Target, a response regulator receiver and ANTAR domain protein from Treponema: MNSILFLKQTDFSLSLFPEQLESAFAKKIVTDDILQTEEYIDVEQFDCIAAEANSISGELKQFFLRTAQKTNSALLLLADSAEKNDVMELSEAGVIVFTSPIKADDVEKALIVFAANKRRILTVETQLSAERATIEEERLIARAKTVLGRYLNMTEQQAHRYIERQSMNLRQSKIQTAESILKTYES

Starting binder, a nanobody (VHH) numbered sequentially along its chain: QVQLQESGGGLVQAGGSLRLSCAASGTISSIYAMGWYRQAPGKEREFVATILYGGSTKYADSVKGRFTISRDNAKNTVYLQMNSLKPEDTAVYYCAVMKSVDIRGEPEVDYWGQGTQVTVSS

Computed backbone of the complex, before any changes:
Amino acid sequence: MNSILFLKQTDFSLSLFPEQLESAFAKKIVTDDILQTEEYIDVEQFDCIAAEANSISGELKQFFLRTAQKTNSALLLLADSAEKNDVMELSEAGVIVFTSPIKADDVEKALIVFAANKRRILTVETQLSAERATIEEERLIARAKTVLGRYLNMTEQQAHRYIERQSMNLRQSKIQTAESILKTYES
Amino acid sequence: QVQLQESGGGLVQAGGSLRLSCAASGTISSIYAMGWYRQAPGKEREFVATILYGGSTKYADSVKGRFTISRDNAKNTVYLQMNSLKPEDTAVYYCAVMKSVDIRGEPEVDYWGQGTQVTVSS
Repeated sequence: MNSILFLKQTDFSLSLFPEQLESAFAKKIVTDDILQTEEYIDVEQFDCIAAEANSISGELKQFFLRTAQKTNSALLLLADSAEKNDVMELSEAGVIVFTSPIKADDVEKALIVFAANKRRILTVETQLSAERATIEEERLIARAKTVLGRYLNMTEQQAHRYIERQSMNLRQSKIQTAESILKTYES
Repeated sequence: QVQLQESGGGLVQAGGSLRLSCAASGTISSIYAMGWYRQAPGKEREFVATILYGGSTKYADSVKGRFTISRDNAKNTVYLQMNSLKPEDTAVYYCAVMKSVDIRGEPEVDYWGQGTQVTVSS
């Protein structure tokens, strides 16, 4: 974790963010306005999006719930006090919530766990994306074979071999060959 | 680069009022904190007031209740309304723009204005 966007919703006299964690972030942006914070989120990615507040207002809760839908950042809310129902709702959305007293070690461990889980989730998403691409390829090739059968009276085997040969001859993927066939006969 | 232009200083009798303004210009589209510091002859520059983008304010104890800071975010302009002025308020007043590189502490001053003289006579 290298970057943090920090929404400060406390009085100047109250600071909940553990001092020991500040040096962990090379890039820091501090705001005190929810709309300004959302502007940063819309144009830039952050490893951590955090806030501190005396208590969890309805507006602050809705900000985190919206943000959880928009980003893969660590979402950290430090509150002096909080109602149990608000903490539960935010936690269900993936927001890491701490209430006073706040220990630096606990926050650090939570962020380490988040980073480990994020790496695990990205691995699964990469595998899912590859599988979806394979299914899409199979569907596209099947459509192209149907077109070759319809317009050129090819059997499935003939269409299969045609696509393979054409791909090799043109030094392109089977997907590119199938797209070309569809463009020719389905446009 | 940010450039700061103060105005509104001058000579005023004790008990009087002045309004300082400071416009920030340059490539900064939003500024986290703006504020005022002052420096009397032979003294260190001291904090007077600060205001955050969202409107939160902080004042030095010596000016609480007498000074009011405000800002216009669209113009990147900060104002200091100084009422019930005392001779000990005599100083050069500096506009400051602070970037937020410190989450726990006070915002660090990134840019200073050239200063405007305020003189309060008895």

The site spans strands, loops and helices of the target. The nanobody's CDR3 lies against a hydrophobic patch of Ile4, Phe6 and Phe17, bordered by Lys8, Glu19 and Glu22. CDR2 meets the target's Phe12, Asp32, Asp33 and Gln36, while CDR1 rests on Val30 and Thr31. All structures and binding outcomes here are computer predictions, not measurements.

## Mutant 1: position 102

The p.Asp102Arg mutant is predicted to bind more avidly than the starting design. In CDR3, Asp102 puts a negative charge near the target's Glu22. Arginine only grazes Glu22 and Val30, so the gain probably reflects relief of that repulsion. This mutant becomes the current lead.

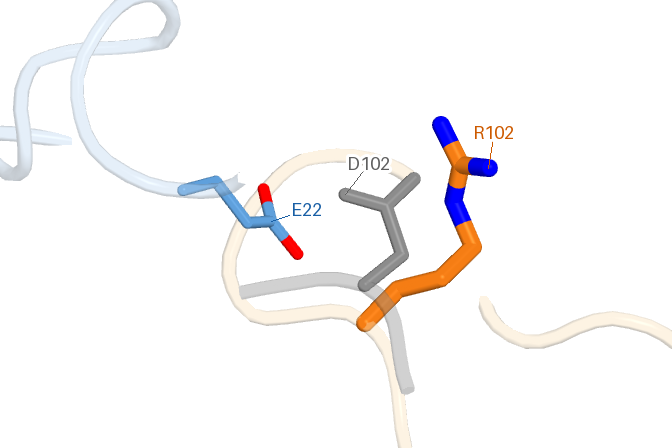
The p.Asp102Arg substitution beside target Glu22, with the old side chain gray, the new one orange and target residues blue. In every panel, a dashed line is a polar contact in that particular model; only those that persist from model to model count as bonds in the text.

## Mutant 2: position 104

With p.Arg104Leu, the binder is predicted to bind worse than the current lead, which stays. Arg104 in CDR3 hydrogen-bonds to the target's Ser15 and Phe17, packs against Ser15 and Glu19, and bonds to Glu22 through its backbone. The mutant has no reliable pose; a purely hydrophobic side chain may suit these polar surroundings poorly.

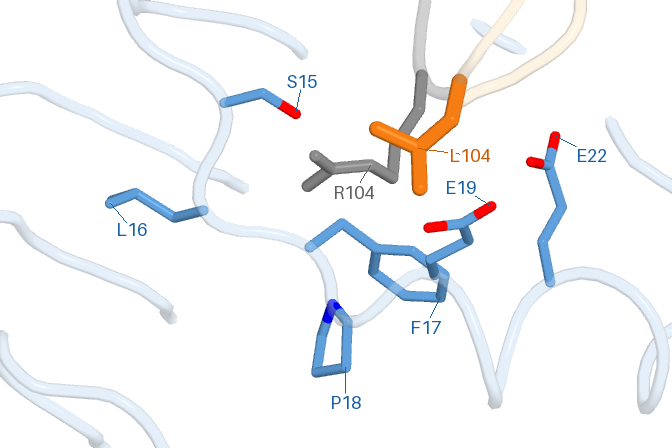
The p.Arg104Leu substitution with target Ser15, Phe17, Glu19 and Glu22.

## Mutant 3: positions 50 and 53

For p.Thr50Ile/p.Tyr53His, predicted affinity is about level with the current lead. Both positions are in CDR2. Isoleucine contacts the target's Phe12 as threonine does. Histidine keeps tyrosine's contact with Gln36 and trades Asp33 packing for a backbone hydrogen bond to Asp32. Neither is carried forward.

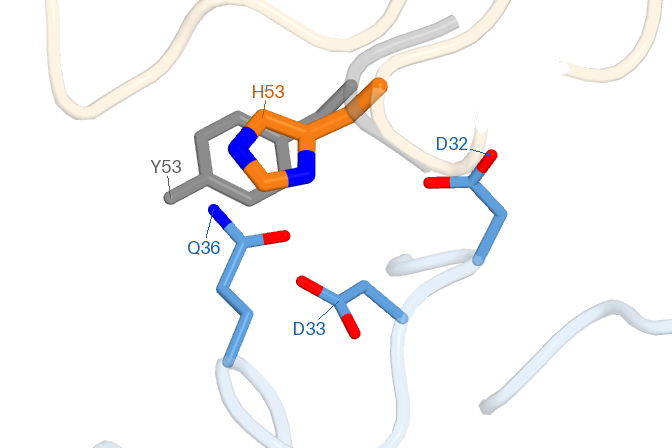
The p.Tyr53His substitution with target Asp32, Asp33 and Gln36.

## Mutant 4: position 52

Engineering in p.Leu52Arg is expected to give the target a tighter partner. Arginine preserves this CDR2 position's packing against the target's Phe12 and Asp32, and adds a hydrogen bond to the Thr10 backbone. Its longer reach apparently outweighs the like charge of nearby Lys8. This becomes the current lead.

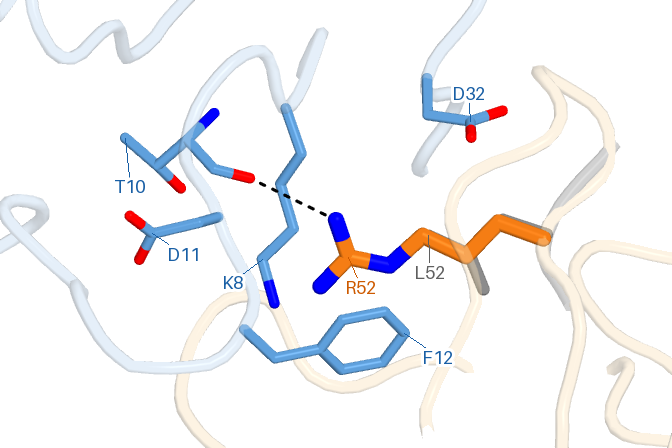
The p.Leu52Arg substitution with target Lys8, Thr10, Phe12 and Asp32.

## Mutant 5: position 58

As a result of p.Lys58Met, computed affinity is essentially neither gained nor lost. Both side chains pack against the target's Phe12 from CDR2, suggesting that lysine's charge adds little. The current lead stays.

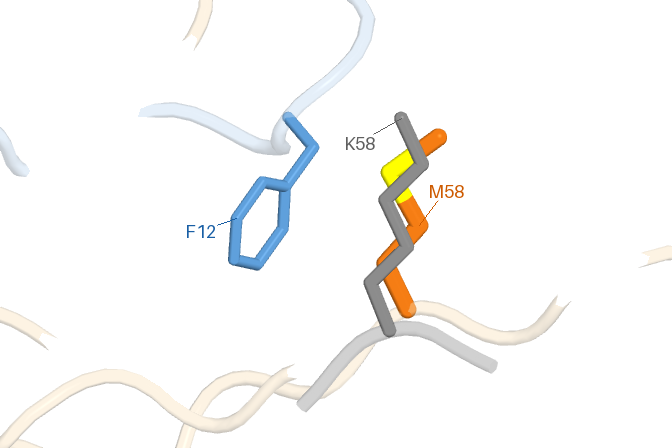
The p.Lys58Met substitution beside target Phe12.

## Mutant 6: position 52

The p.Arg52Asn mutant is predicted to bind less avidly than the current lead. Asparagine hydrogen-bonds to the target's Asp32 but gives up the Thr10 bond and the packing on Phe12 and Asp32, probably because it is too short. The pose shifts: binder Lys58 takes over the Thr10 bond, while Tyr32 leaves the target's Val30 and Thr31. Arg52 stays.

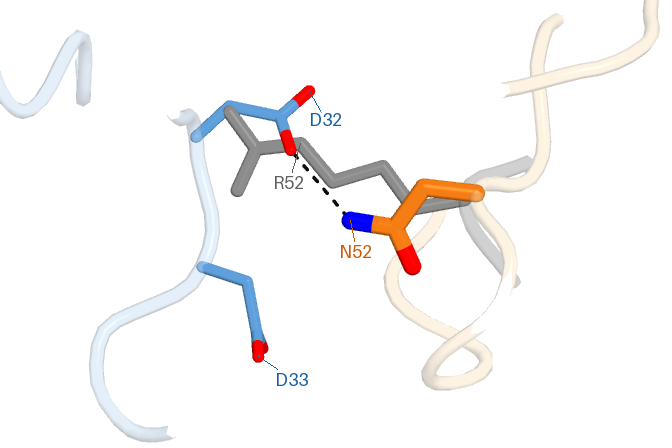
The p.Arg52Asn substitution with target Asp32 and Asp33, the old binder laid onto the new pose.

## Mutant 7: position 103

If p.Ile103Arg is made, predicted binding is far worse, and the substitution is dropped. From CDR3, Ile103 packs against the target's Ile4, Phe6, Phe17, Glu22 and Lys28, with backbone hydrogen bonds to Lys8 and Glu22. Arginine yields no dependable pose, plausibly because this largely hydrophobic pocket cannot accommodate a long, charged group.

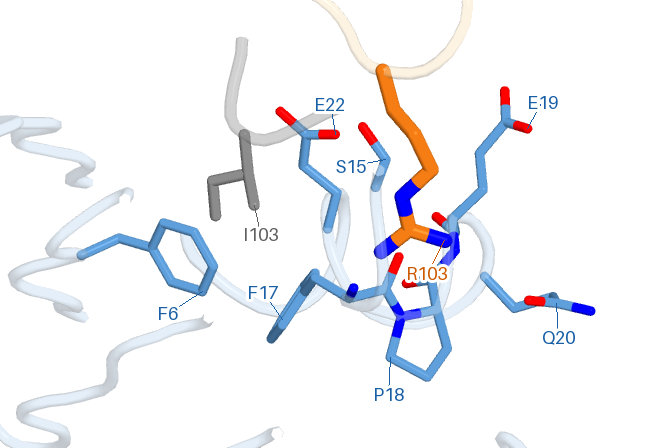
The p.Ile103Arg mutant laid onto the earlier pose, with target Phe6, Phe17 and Glu22.

## Mutant 8: position 101

Predicted affinity stays roughly flat with p.Val101Thr. This CDR3 valine only brushes the target's Val30, and the similarly sized threonine is just as lightly engaged with Glu22, Lys28 and Val30. The position seems peripheral, and valine stays.

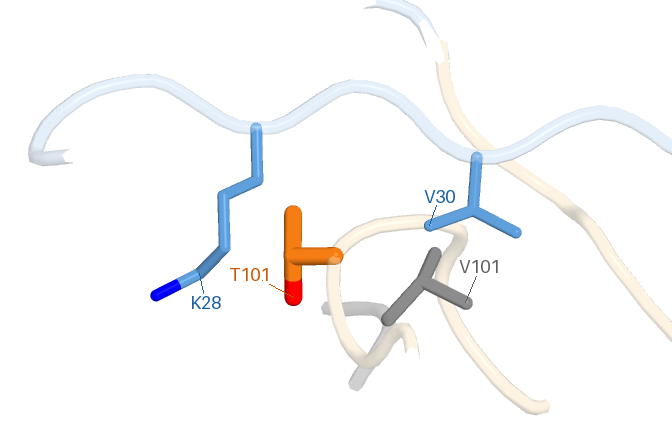
The p.Val101Thr substitution with target Lys28 and Val30.

## Mutant 9: position 52

With p.Arg52Tyr, the target is expected to find the binder about as tight a partner as the current lead. Tyrosine keeps the packing on the target's Phe12 but loses the Thr10 bond and Asp32 contact. Aromatic packing and the end of repulsion from Lys8 may compensate. Arg52 is retained.

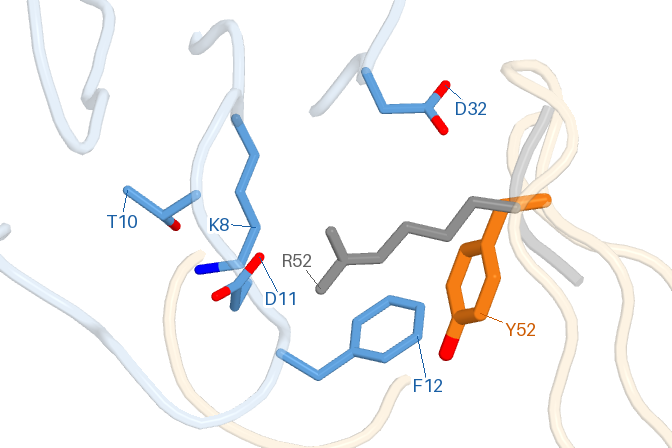
The p.Arg52Tyr substitution with target Lys8, Thr10, Phe12 and Asp32.

## Mutant 10: position 104

Following p.Arg104Ser, modelled affinity is about unchanged. Serine loses arginine's bonds to the target's Ser15 and Phe17, but keeps the Glu19 contact and the backbone bond to Glu22, and adds a side-chain bond to Glu22. A small polar residue can apparently compensate where leucine cannot. The current lead stays.

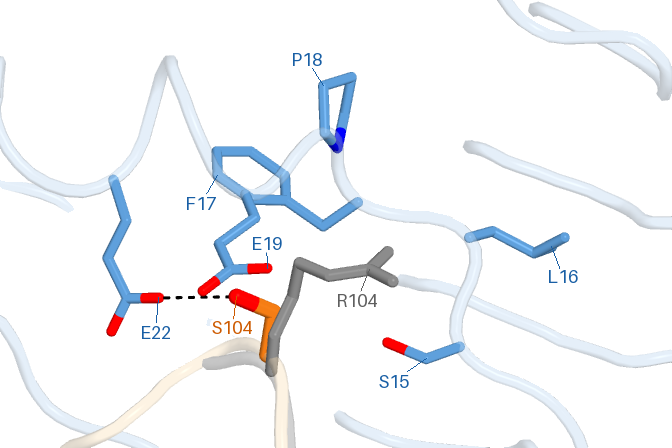
The p.Arg104Ser substitution with target Ser15, Phe17, Glu19 and Glu22.

## Mutant 11: positions 52 and 104

The p.Arg52Tyr/p.Arg104Tyr mutant is expected to bind far less avidly than the current lead, and is dropped. No credible pose emerges to replace the arginines' contacts around the target's Phe12 and Ser15. Since Tyr52 alone is tolerated, suspicion falls on the rigid ring at 104, or on the combination.

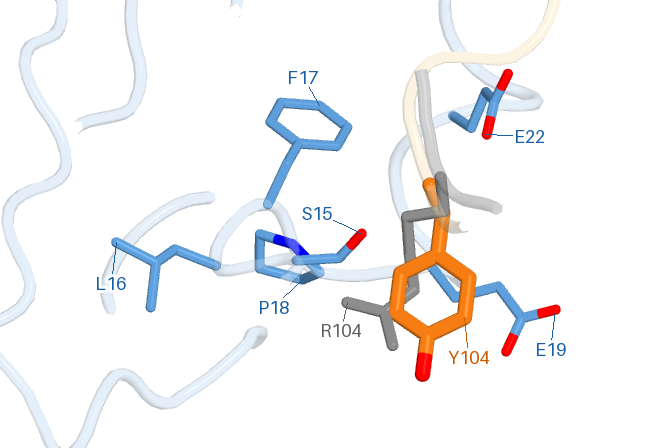
The p.Arg104Tyr substitution with target Ser15, Phe17, Glu19 and Glu22.

## Mutant 12: position 53

If p.Tyr53Met is made, the binder is predicted to bind about equally well. Tyrosine's packing on the target's Asp33 and Gln36 gives way to a backbone hydrogen bond with Asp32. The ring therefore seems dispensable, though the current lead keeps it.

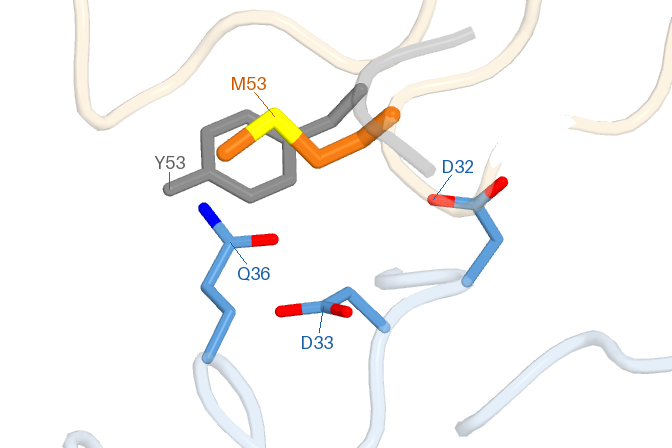
The p.Tyr53Met substitution with target Asp32, Asp33 and Gln36.

## Mutant 13: positions 58 and 100

Predicted affinity rises sharply with p.Lys58Asn/p.Ser100Tyr, which becomes the current lead. Asn58 keeps lysine's contact with the target's Phe12. In CDR3, Ser100 has no stable contact, whereas tyrosine packs against the target's Lys8 and Val30 and hydrogen-bonds to Asp32.

Elsewhere in the binder, Tyr53 gains a backbone bond to Asp32, Arg52 no longer crowds Lys8 with like charge, and Tyr32 leaves Val30 and Thr31. The contacts point toward Tyr100, but the gain belongs to the pair.

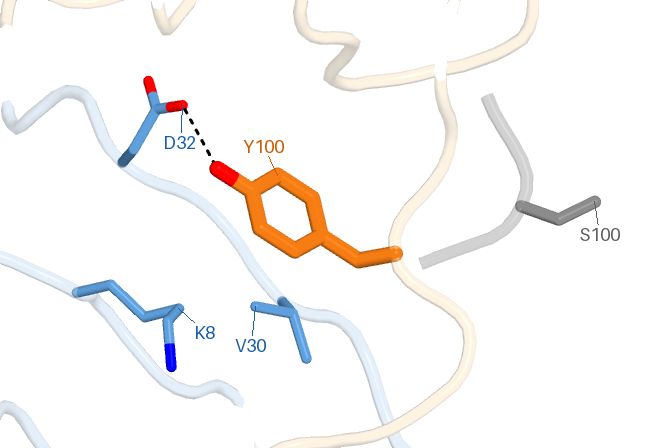
The p.Ser100Tyr substitution with target Lys8, Val30 and Asp32, the old binder laid onto the new pose.

## Mutant 14: position 54

Engineering in p.Gly54Ile is expected to make a much looser partner. Gly54 in CDR2 hydrogen-bonds through its backbone to the target's Asp32; isoleucine packs against Asp33 instead. Binder Arg52 gains a salt bridge to Asp32 but loses Thr10, and Tyr53 loses Asp32 and Asp33. A branched side chain probably disrupts the loop's close fit, so glycine stays.

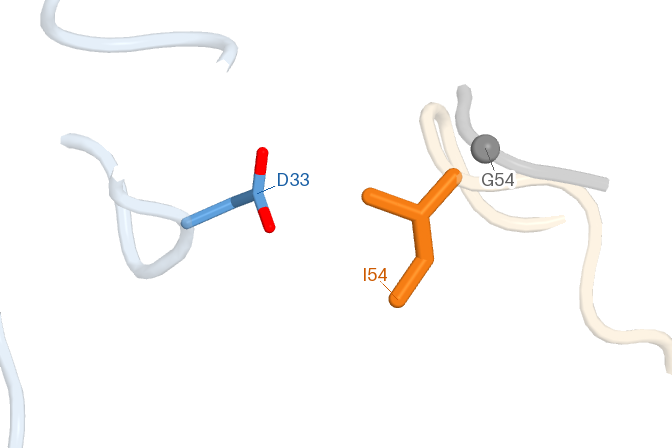
The p.Gly54Ile substitution beside target Asp33, the old binder laid onto the new pose.

## Mutant 15: position 57

As a result of p.Thr57Leu, much of the computed affinity is lost. Thr57 in CDR2 only skims the target's Phe12, and the mutant has no trustworthy pose. So light a contact does not explain the drop. Threonine stays.

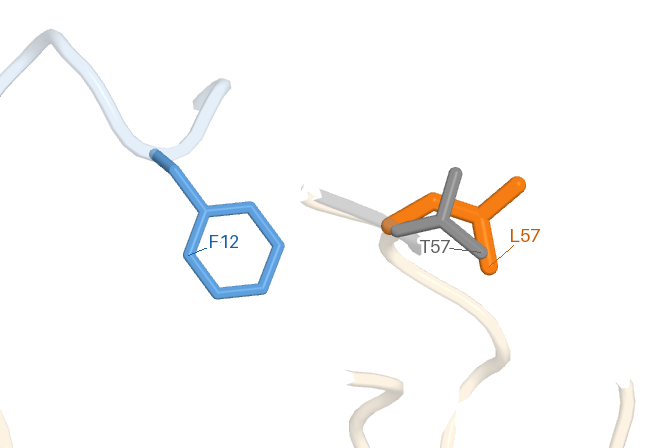
The p.Thr57Leu mutant laid onto the earlier pose, beside target Phe12.

## Mutant 16: position 100

The p.Tyr100Met mutant is predicted to bind far less avidly than the current lead. Methionine still packs against the target's Lys8 and Val30 but lacks the hydrogen bond to Asp32. The pose shifts: binder Phe47 and Pro107 replace Thr50 and Arg52 on Phe12, and Arg52 swaps its Thr10 bond for an Asp32 salt bridge. Tyrosine's ring and hydroxyl appear to hold the arrangement together, and it stays.

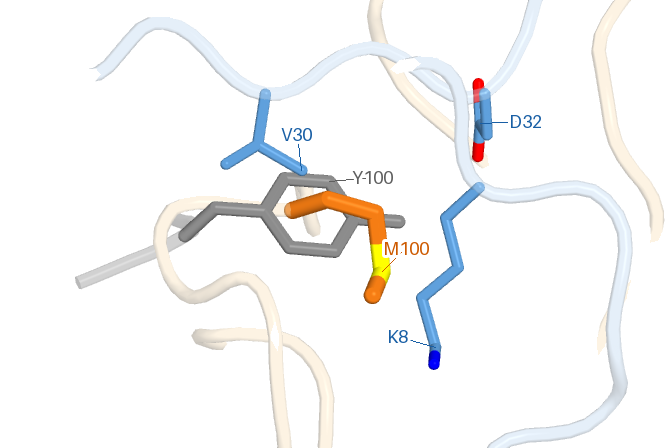
The p.Tyr100Met substitution with target Lys8, Val30 and Asp32.

## Mutant 17: position 30

If p.Ser30Phe is made, the binder is predicted to bind far worse. Ser30 in CDR1 makes only glancing contact with the target's Tyr40, and phenylalanine gives no settled pose. Crowding is possible, but the contacts do not establish a cause. Serine stays.

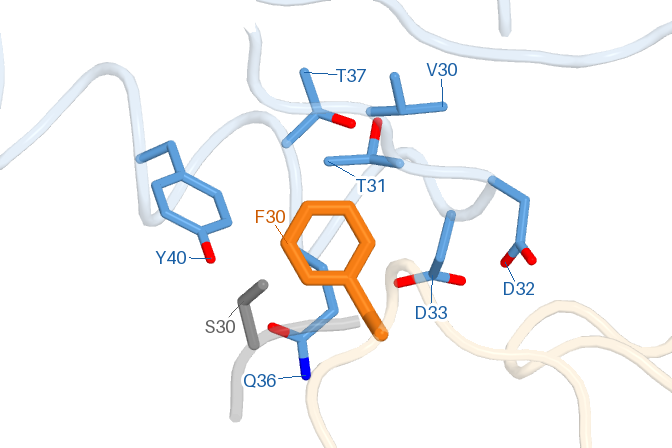
The p.Ser30Phe mutant laid onto the earlier pose, with target Gln36, Thr37 and Tyr40.

## What the target favors

The best design overall is mutant 13, carrying p.Leu52Arg/p.Lys58Asn/p.Ser100Tyr/p.Asp102Arg: QVQLQESGGGLVQAGGSLRLSCAASGTISSIYAMGWYRQAPGKEREFVATIRYGGSTNYADSVKGRFTISRDNAKNTVYLQMNSLKPEDTAVYYCAVMKYVRIRGEPEVDYWGQGTQVTVSS

Its predicted binding is far better than the starting design's, with moderate confidence in the interface.

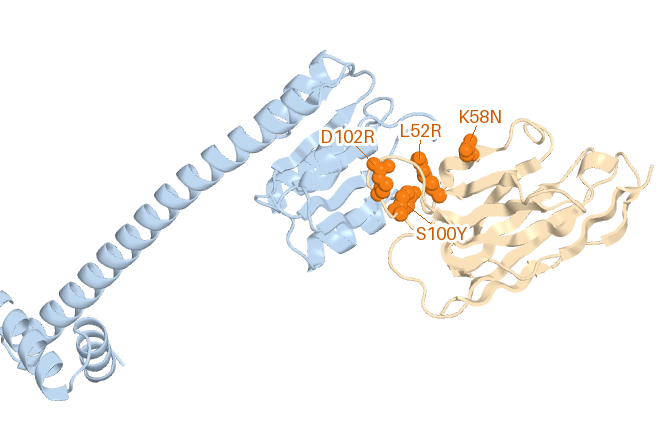
The final complex, target pale blue and binder pale orange, with side chains that differ from the start as orange spheres.

In CDR3, the predictions favor hydrophobic Ile103 against the target's Ile4, Phe6 and Phe17, and Tyr100 packing on Lys8 and Val30 while bonding to Asp32. They prefer arginine to aspartate at binder position 102, which ends up salt-bridged to the target's Glu19. Position 104 suits a flexible or small polar residue, arginine or serine.

In CDR2, they favor a large side chain at 52, arginine or tyrosine, against the target's Phe12, and glycine at 54 to keep the backbone close to Asp32. Binder positions 50, 53, 58 and 101 tolerate the alternatives tried.

They disfavor arginine at 103, leucine and possibly tyrosine at 104, asparagine at 52 and methionine at 100. They also warn against the larger hydrophobic residues tried at 30, 54 and 57, even where the original residue hardly meets the target.